The target is a bacterial HicB family protein, or possibly one domain of it: MKGLTYLAILEPSGEKSYSLRFPDMPGCYSDGKDLEDALKNAKDALELHYYGIVKDGEEVPESTGTVSQEEAEGCLVCPVTIYPDVVMEKYNNKKIKTNCTLPAWLKEIAENNHINYSQVLESAIKQKLGLNQ

The starting binder is a nanobody, numbered sequentially rather than by an antibody scheme: QVQLQESGGGLVQAGGSLRLSCAASGTHAVHDKGGWYRQAPGKQREWVAGIADTTLQHYADFVKGRFTISRDNAKNTVFLQMNSLKPEDTAVYYCNREHKGWSYGKDPWGKGTQVTVSS

Modelled complex:
Amino acid sequence: MKGLTYLAILEPSGEKSYSLRFPDMPGCYSDGKDLEDALKNAKDALELHYYGIVKDGEEVPESTGTVSQEEAEGCLVCPVTIYPDVVMEKYNNKKIKTNCTLPAWLKEIAENNHINYSQVLESAIKQKLGLNQ
Amino acid sequence: QVQLQESGGGLVQAGGSLRLSCAASGTHAVHDKGGWYRQAPGKQREWVAGIADTTLQHYADFVKGRFTISRDNAKNTVFLQMNSLKPEDTAVYYCNREHKGWSYGKDPWGKGTQVTVSS
């Protein structure tokens, strides 16, 4: 399993808090209330940003593995590693809300029988598309 | 579904100012980031500025000190105040957001708003 590593720049932004960004991944930024929170948020932000780039069909920026002395001044420089296959599986399987309507008589019967709409909807879509294996 | 509408572009002389707006409709997310990007003819789209769900602003080096990003907390609107504009700032400007649990990454790009800076 191949990882991608990008350097995060963590700039102190308060007593314990940090602002963070990835020089090689422009537009990927976050913050944290303390160092531990900032490091967790850096990984989350990088994963989500990577996913978005891939879903948009854009080219993933190359990691240089370096940060200029000017950018690093007064900051912590932290390597952050993500695994593309894991990221894509994580976000492709993430459940999102979908709004649907049903005839009132059907909705009433379904509720009386404790039907899980999400499970039924997912199963039916998979079956219709031939995705059950 | 998030819908993004950029506005506020136009033609200005060098040294002038413009204020861009990005109105979003749809679902809020835990990490409701706002970002501005630009694309000049024949060039790749590049990130310009971003604002996190806190008030912390982030800027690309080429606009630092001239542009200010802000957000109207009442309603899914992000602004880009552009001062001391240069001809090099001429581009189509796009907004985008990352929404945890909504778009699985970047929202679809809008039409953008044209900014033209004459010398």

The site spans target strands bearing Ser19, Arg21 and Tyr29 to Asp31, helical residues including Leu48, His49, Tyr51, Lys55, Asp56 and Tyr91, and nearby loops. All structures and binding outcomes here come from computation, and none from experiment.

The first design carries Gly50Val in CDR2, which is predicted to diminish binding. Glycine only grazes target Tyr29, and the variant has no reliable pose. A branched side chain may crowd this spot.

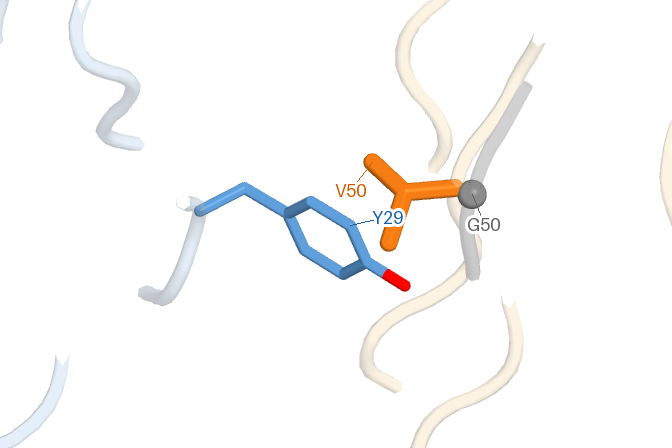
Gly50Val overlaid on the earlier pose near target Tyr29, with old side chains gray, new ones orange and target residues blue. Only one of the repeated predictions is pictured each time, with dashes for its possible hydrogen bonds; some don't hold up in repeat predictions, and the text doesn't count them.

Tyr104Gly, in CDR3, is also predicted to diminish binding. Tyrosine rests against target Tyr91, Lys94 and Ile96 and hydrogen-bonds to the Lys94 backbone. Glycine gives no dependable pose, perhaps because it both removes those contacts and loosens the loop.

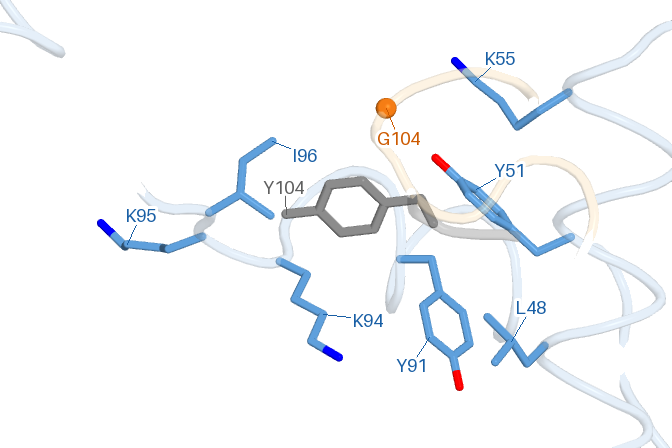
Tyr104Gly overlaid on the earlier pose near target Tyr91, Lys94 and Ile96.

Combining Ile51Leu and Thr54Val in CDR2 with Glu98Gln in CDR3 diminishes predicted binding. The original residues hydrogen-bond to target Tyr29 (through the binder's backbone), Asp31 and His49, respectively. Valine lacks threonine's hydroxyl and glutamine lacks glutamate's charge, but the variant cannot be placed reliably and no single edit can be blamed.

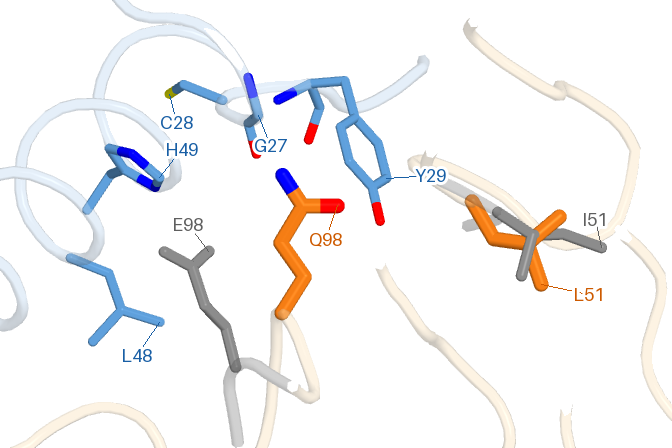
Glu98Gln and Ile51Leu overlaid on the earlier pose near target Tyr29 and His49.

With Lys33Tyr in CDR1, binding is predicted to diminish. Lysine lies along target Tyr29 and hydrogen-bonds to its backbone. The variant's pose is uncertain, but a rigid ring probably cannot copy that flexible reach.

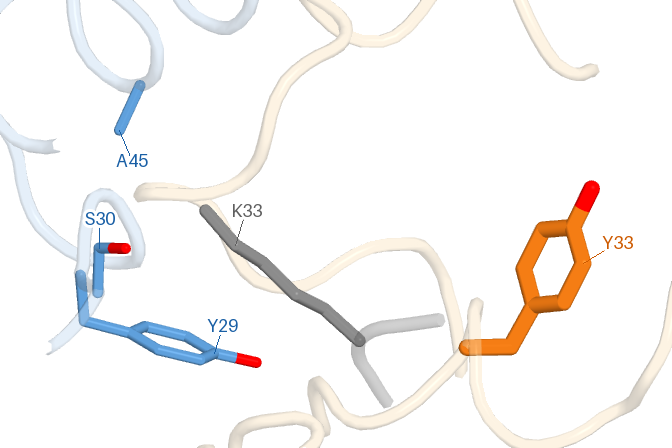
Lys33Tyr overlaid on the earlier pose near target Tyr29 and Ser30.

The next design joins Ile51Val and Thr54Asp in CDR2 to Gly105Asn in CDR3, and is predicted to diminish binding. No clear pose emerges. Aspartate could repel target Asp31, threonine's hydrogen-bond partner, while asparagine adds bulk where glycine skims target Leu48, Tyr51 and Gly52.

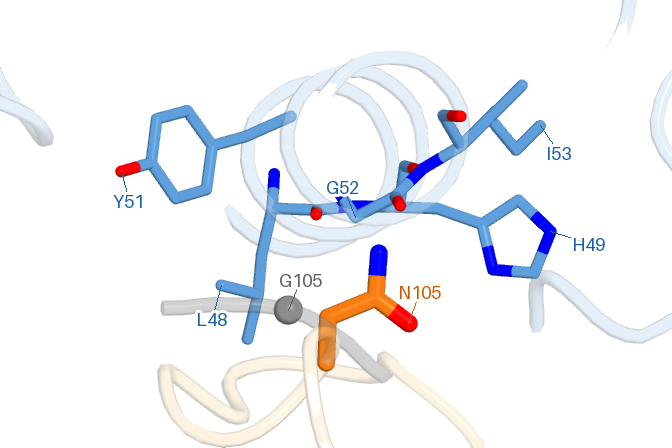
Gly105Asn overlaid on the earlier pose near target Leu48, Tyr51 and Gly52.

Ile51Phe in CDR2 and Lys106Leu in CDR3 together diminish predicted binding. The pose is again unresolved. Ile51 bonds to target Tyr29 through its backbone, which a larger side chain might displace, and leucine removes a positive charge lying near target Gly52 and Asp56.

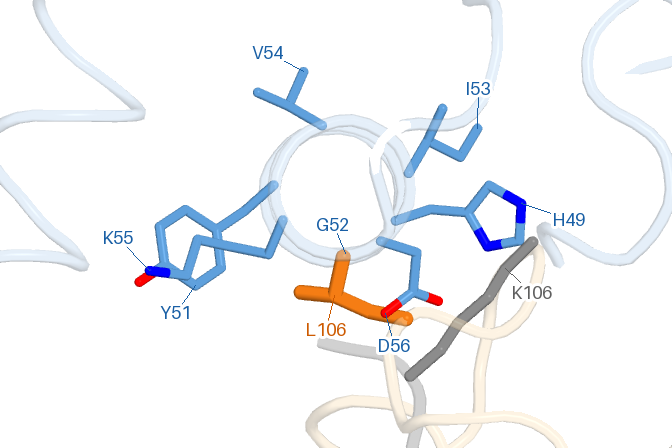
Lys106Leu overlaid on the earlier pose near target Gly52 and Asp56.

Pairing Gly50Arg in CDR2 with Gly101Arg in CDR3 is predicted to diminish binding. The glycines make only faint contact with target Tyr29 and Lys94, respectively. With no trustworthy pose, crowding at the former and charge repulsion at the latter remain conjectures.

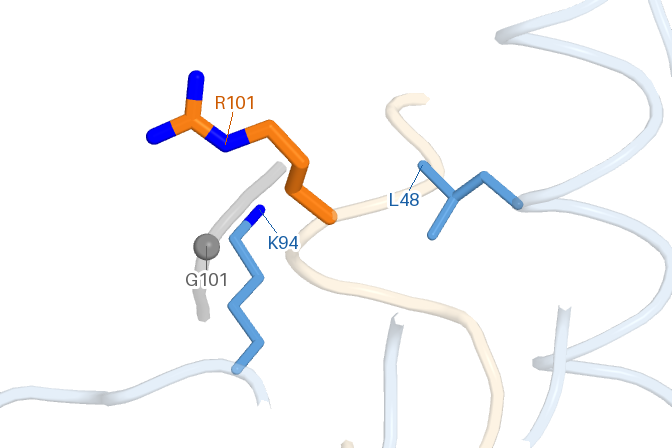
Gly101Arg overlaid on the earlier pose near target Leu48 and Lys94.

Ala52Thr, in CDR2, is predicted to boost binding, and this design replaces the start as the running best. Threonine keeps alanine's contact with target Tyr29 and adds a hydrogen bond to target Asp31. Its methyl and hydroxyl groups seem to suit a spot between a ring and a carboxylate.

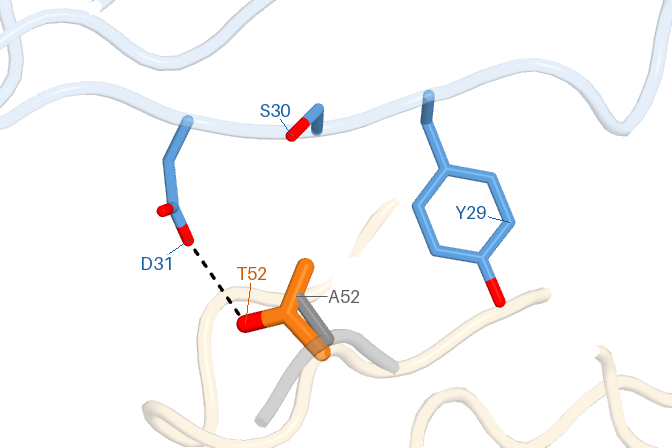
Ala52Thr beside target Tyr29, Ser30 and Asp31.

On that background, Gly50Glu and Leu56Met in CDR2 with His99Leu in CDR3 are predicted to diminish binding sharply. Leu56 had leaned on target Ser19 and Asp31, and His99 had brushed target Leu48. The variant has no credible pose. As with valine and arginine, any side chain at binder position 50 may be too large, though the other edits could contribute.

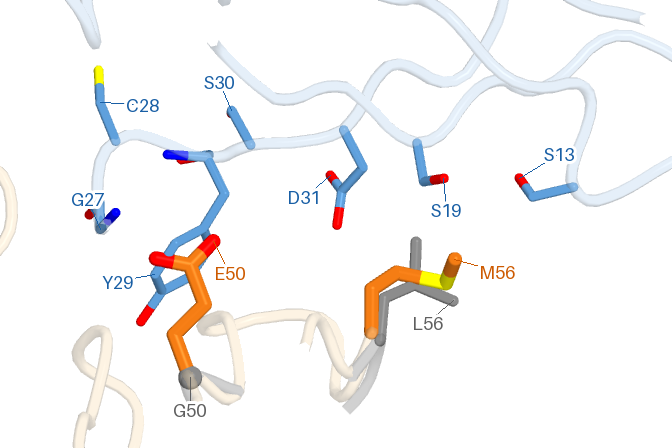
Leu56Met and Gly50Glu overlaid on the earlier pose near target Ser19, Tyr29 and Asp31.

Ile51Val and His58Phe in CDR2, with Ser103Val in CDR3, are predicted to boost binding greatly, giving a new running best. Histidine touched only target Tyr29, whereas phenylalanine also covers Ser19 and Arg21. Valine at 103 settles against target Tyr51, Tyr91 and Lys94, where serine had no lasting contact. Binder Lys33 gains target Ser30, although binder Val51 loses the backbone bond to Tyr29 and Glu98 leaves target His49. Broader nonpolar contact plausibly explains the gain, but the credit cannot be divided among the edits.

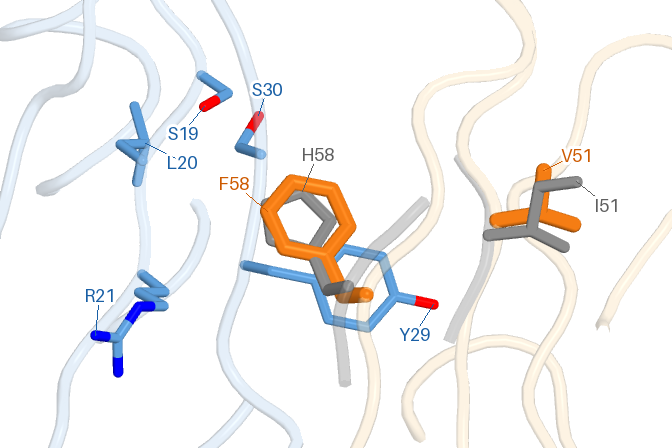
His58Phe and Ile51Val beside target Ser19, Arg21 and Tyr29.

Predicted binding diminishes when Tyr104Phe is added in CDR3. By now the tyrosine's only steady contact is target Ile96. Phenylalanine keeps it and gains a backbone hydrogen bond to target Lys55, but framework Trp109 stops resting on target Asp56. That more distant loss may outweigh the new bond.

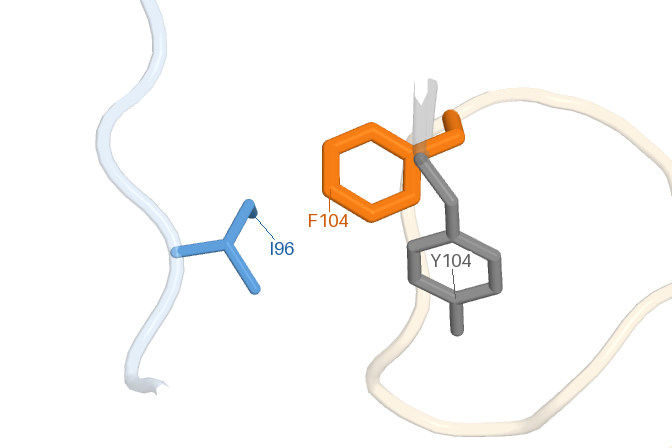
Tyr104Phe beside target Ile96.

Glu98Arg, in CDR3, is predicted to diminish binding. Glutamate scarcely reaches target Leu48, whereas arginine lies against target His49, and binder Tyr104 loses target Ile96. The longer, oppositely charged side chain may unsettle the loop.

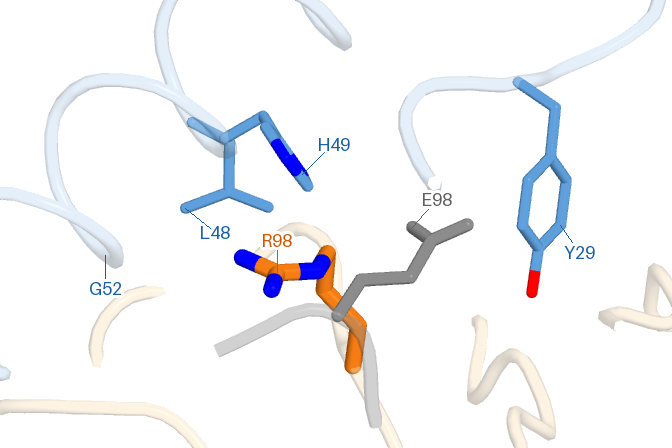
Glu98Arg beside target Leu48 and His49.

For Thr52Phe and Phe58Leu in CDR2 with Gly105Ser in CDR3, binding is predicted to diminish greatly. No convincing pose remains. Both CDR2 residues had touched target Tyr29, so a ring at 52 may crowd it while leucine at 58 covers less of the strands. Gly105 had been only marginally in contact with target Ile96.

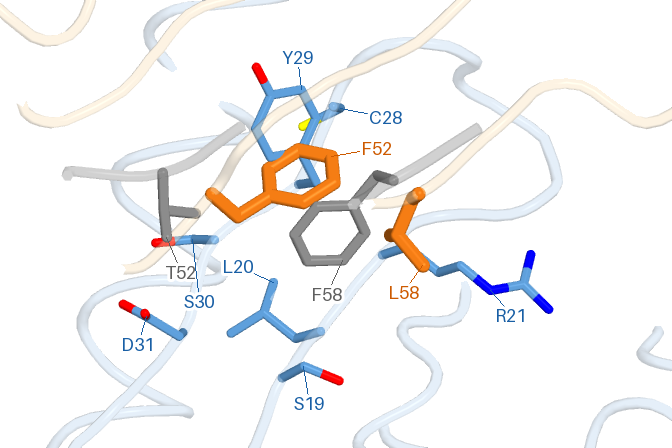
Phe58Leu and Thr52Phe overlaid on the earlier pose near target Ser19, Arg21 and Tyr29.

A design with Phe58Tyr in CDR2 and Glu98Arg and Trp102Gly in CDR3 is predicted to diminish binding steeply. Tyrosine keeps phenylalanine's contacts and adds a hydrogen bond to the backbone of target Ser30, while arginine finds no steady partner. Glycine gives up tryptophan's contacts with target Tyr51, Lys55 and Asp56, including a hydrogen bond to Asp56. The pose shifts, and binder Lys33, Tyr104 and Trp109 also lose contacts. Removing the large indole is a likely cause, although Glu98Arg is already unfavorable alone.

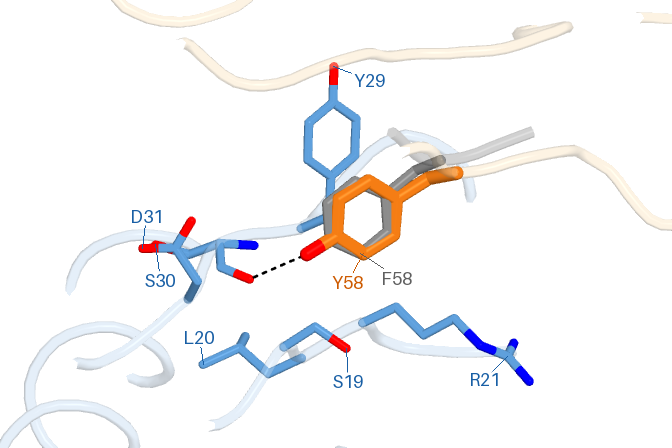
Phe58Tyr beside target Ser19, Arg21, Tyr29 and Ser30.

Ala29Leu in CDR1 and Tyr104Asp in CDR3 are together predicted to boost binding, and both enter the running best. Neither residue at binder position 29 holds a target contact. Aspartate touches target Ile96 more lightly than tyrosine did, while binder Glu98 gains contact with target Tyr29. A negative charge might suit the nearby target lysines, but the contacts do not explain the gain.

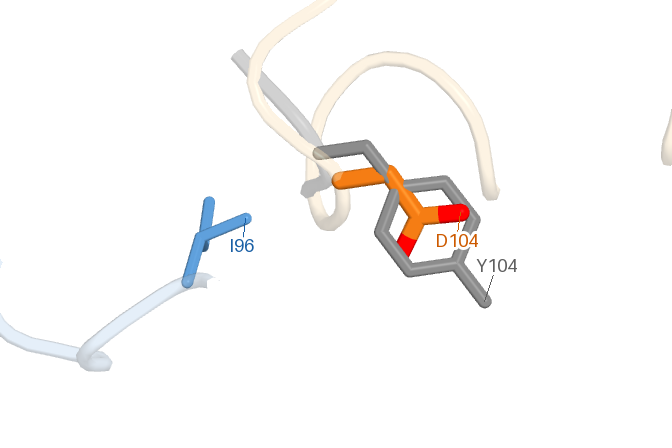
Tyr104Asp beside target Ile96.

This is the best design overall. It carries Ala29Leu, Ile51Val, Ala52Thr, His58Phe, Ser103Val and Tyr104Asp, has a confidently modelled interface, and is predicted to bind far better than the start.

Its sequence is: QVQLQESGGGLVQAGGSLRLSCAASGTHLVHDKGGWYRQAPGKQREWVAGVTDTTLQFYADFVKGRFTISRDNAKNTVFLQMNSLKPEDTAVYYCNREHKGWVDGKDPWGKGTQVTVSS

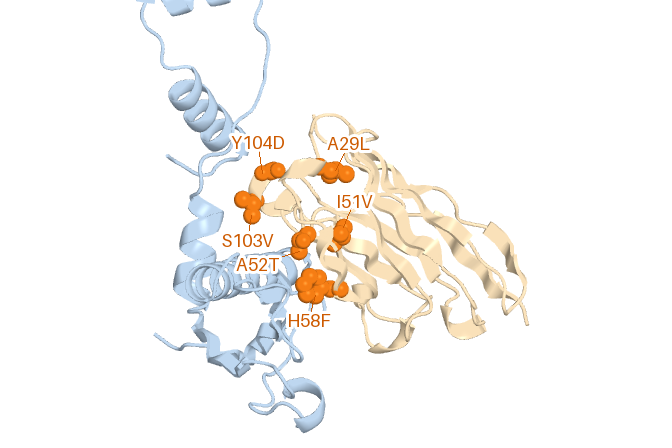
The final complex, with the target pale blue, the binder pale orange and side chains that differ from the start as orange spheres.

The predictions favor a binder that encloses target Tyr29. In the final model, binder Lys33, Trp47, Thr52, Phe58 and Glu98 surround it, and the backbones of Gly34 and Val51 hydrogen-bond to it. This region appears to want glycine at binder position 50, lysine at 33, a small hydroxyl-bearing residue at 52, a hydrogen-bond donor for target Asp31 at 54, and an aromatic ring at 58 spanning target Ser19 and Arg21.

On the helical side, the favored arrangement has a compact nonpolar residue at binder position 103 against target Tyr51, Tyr91 and Lys94, tryptophans at 102 and 109 hydrogen-bonding to target Asp56, and framework Arg45 forming a salt bridge with target Glu58. Binder position 104 need not be aromatic, since aspartate serves there alongside Leu29, though glycine and phenylalanine each fare worse than tyrosine. The predictions argue against added bulk at 50, tyrosine at 33 and arginine at 98 and, on the weaker evidence of combined edits, against a ring at 52, an acid at 54 or the loss of Trp102.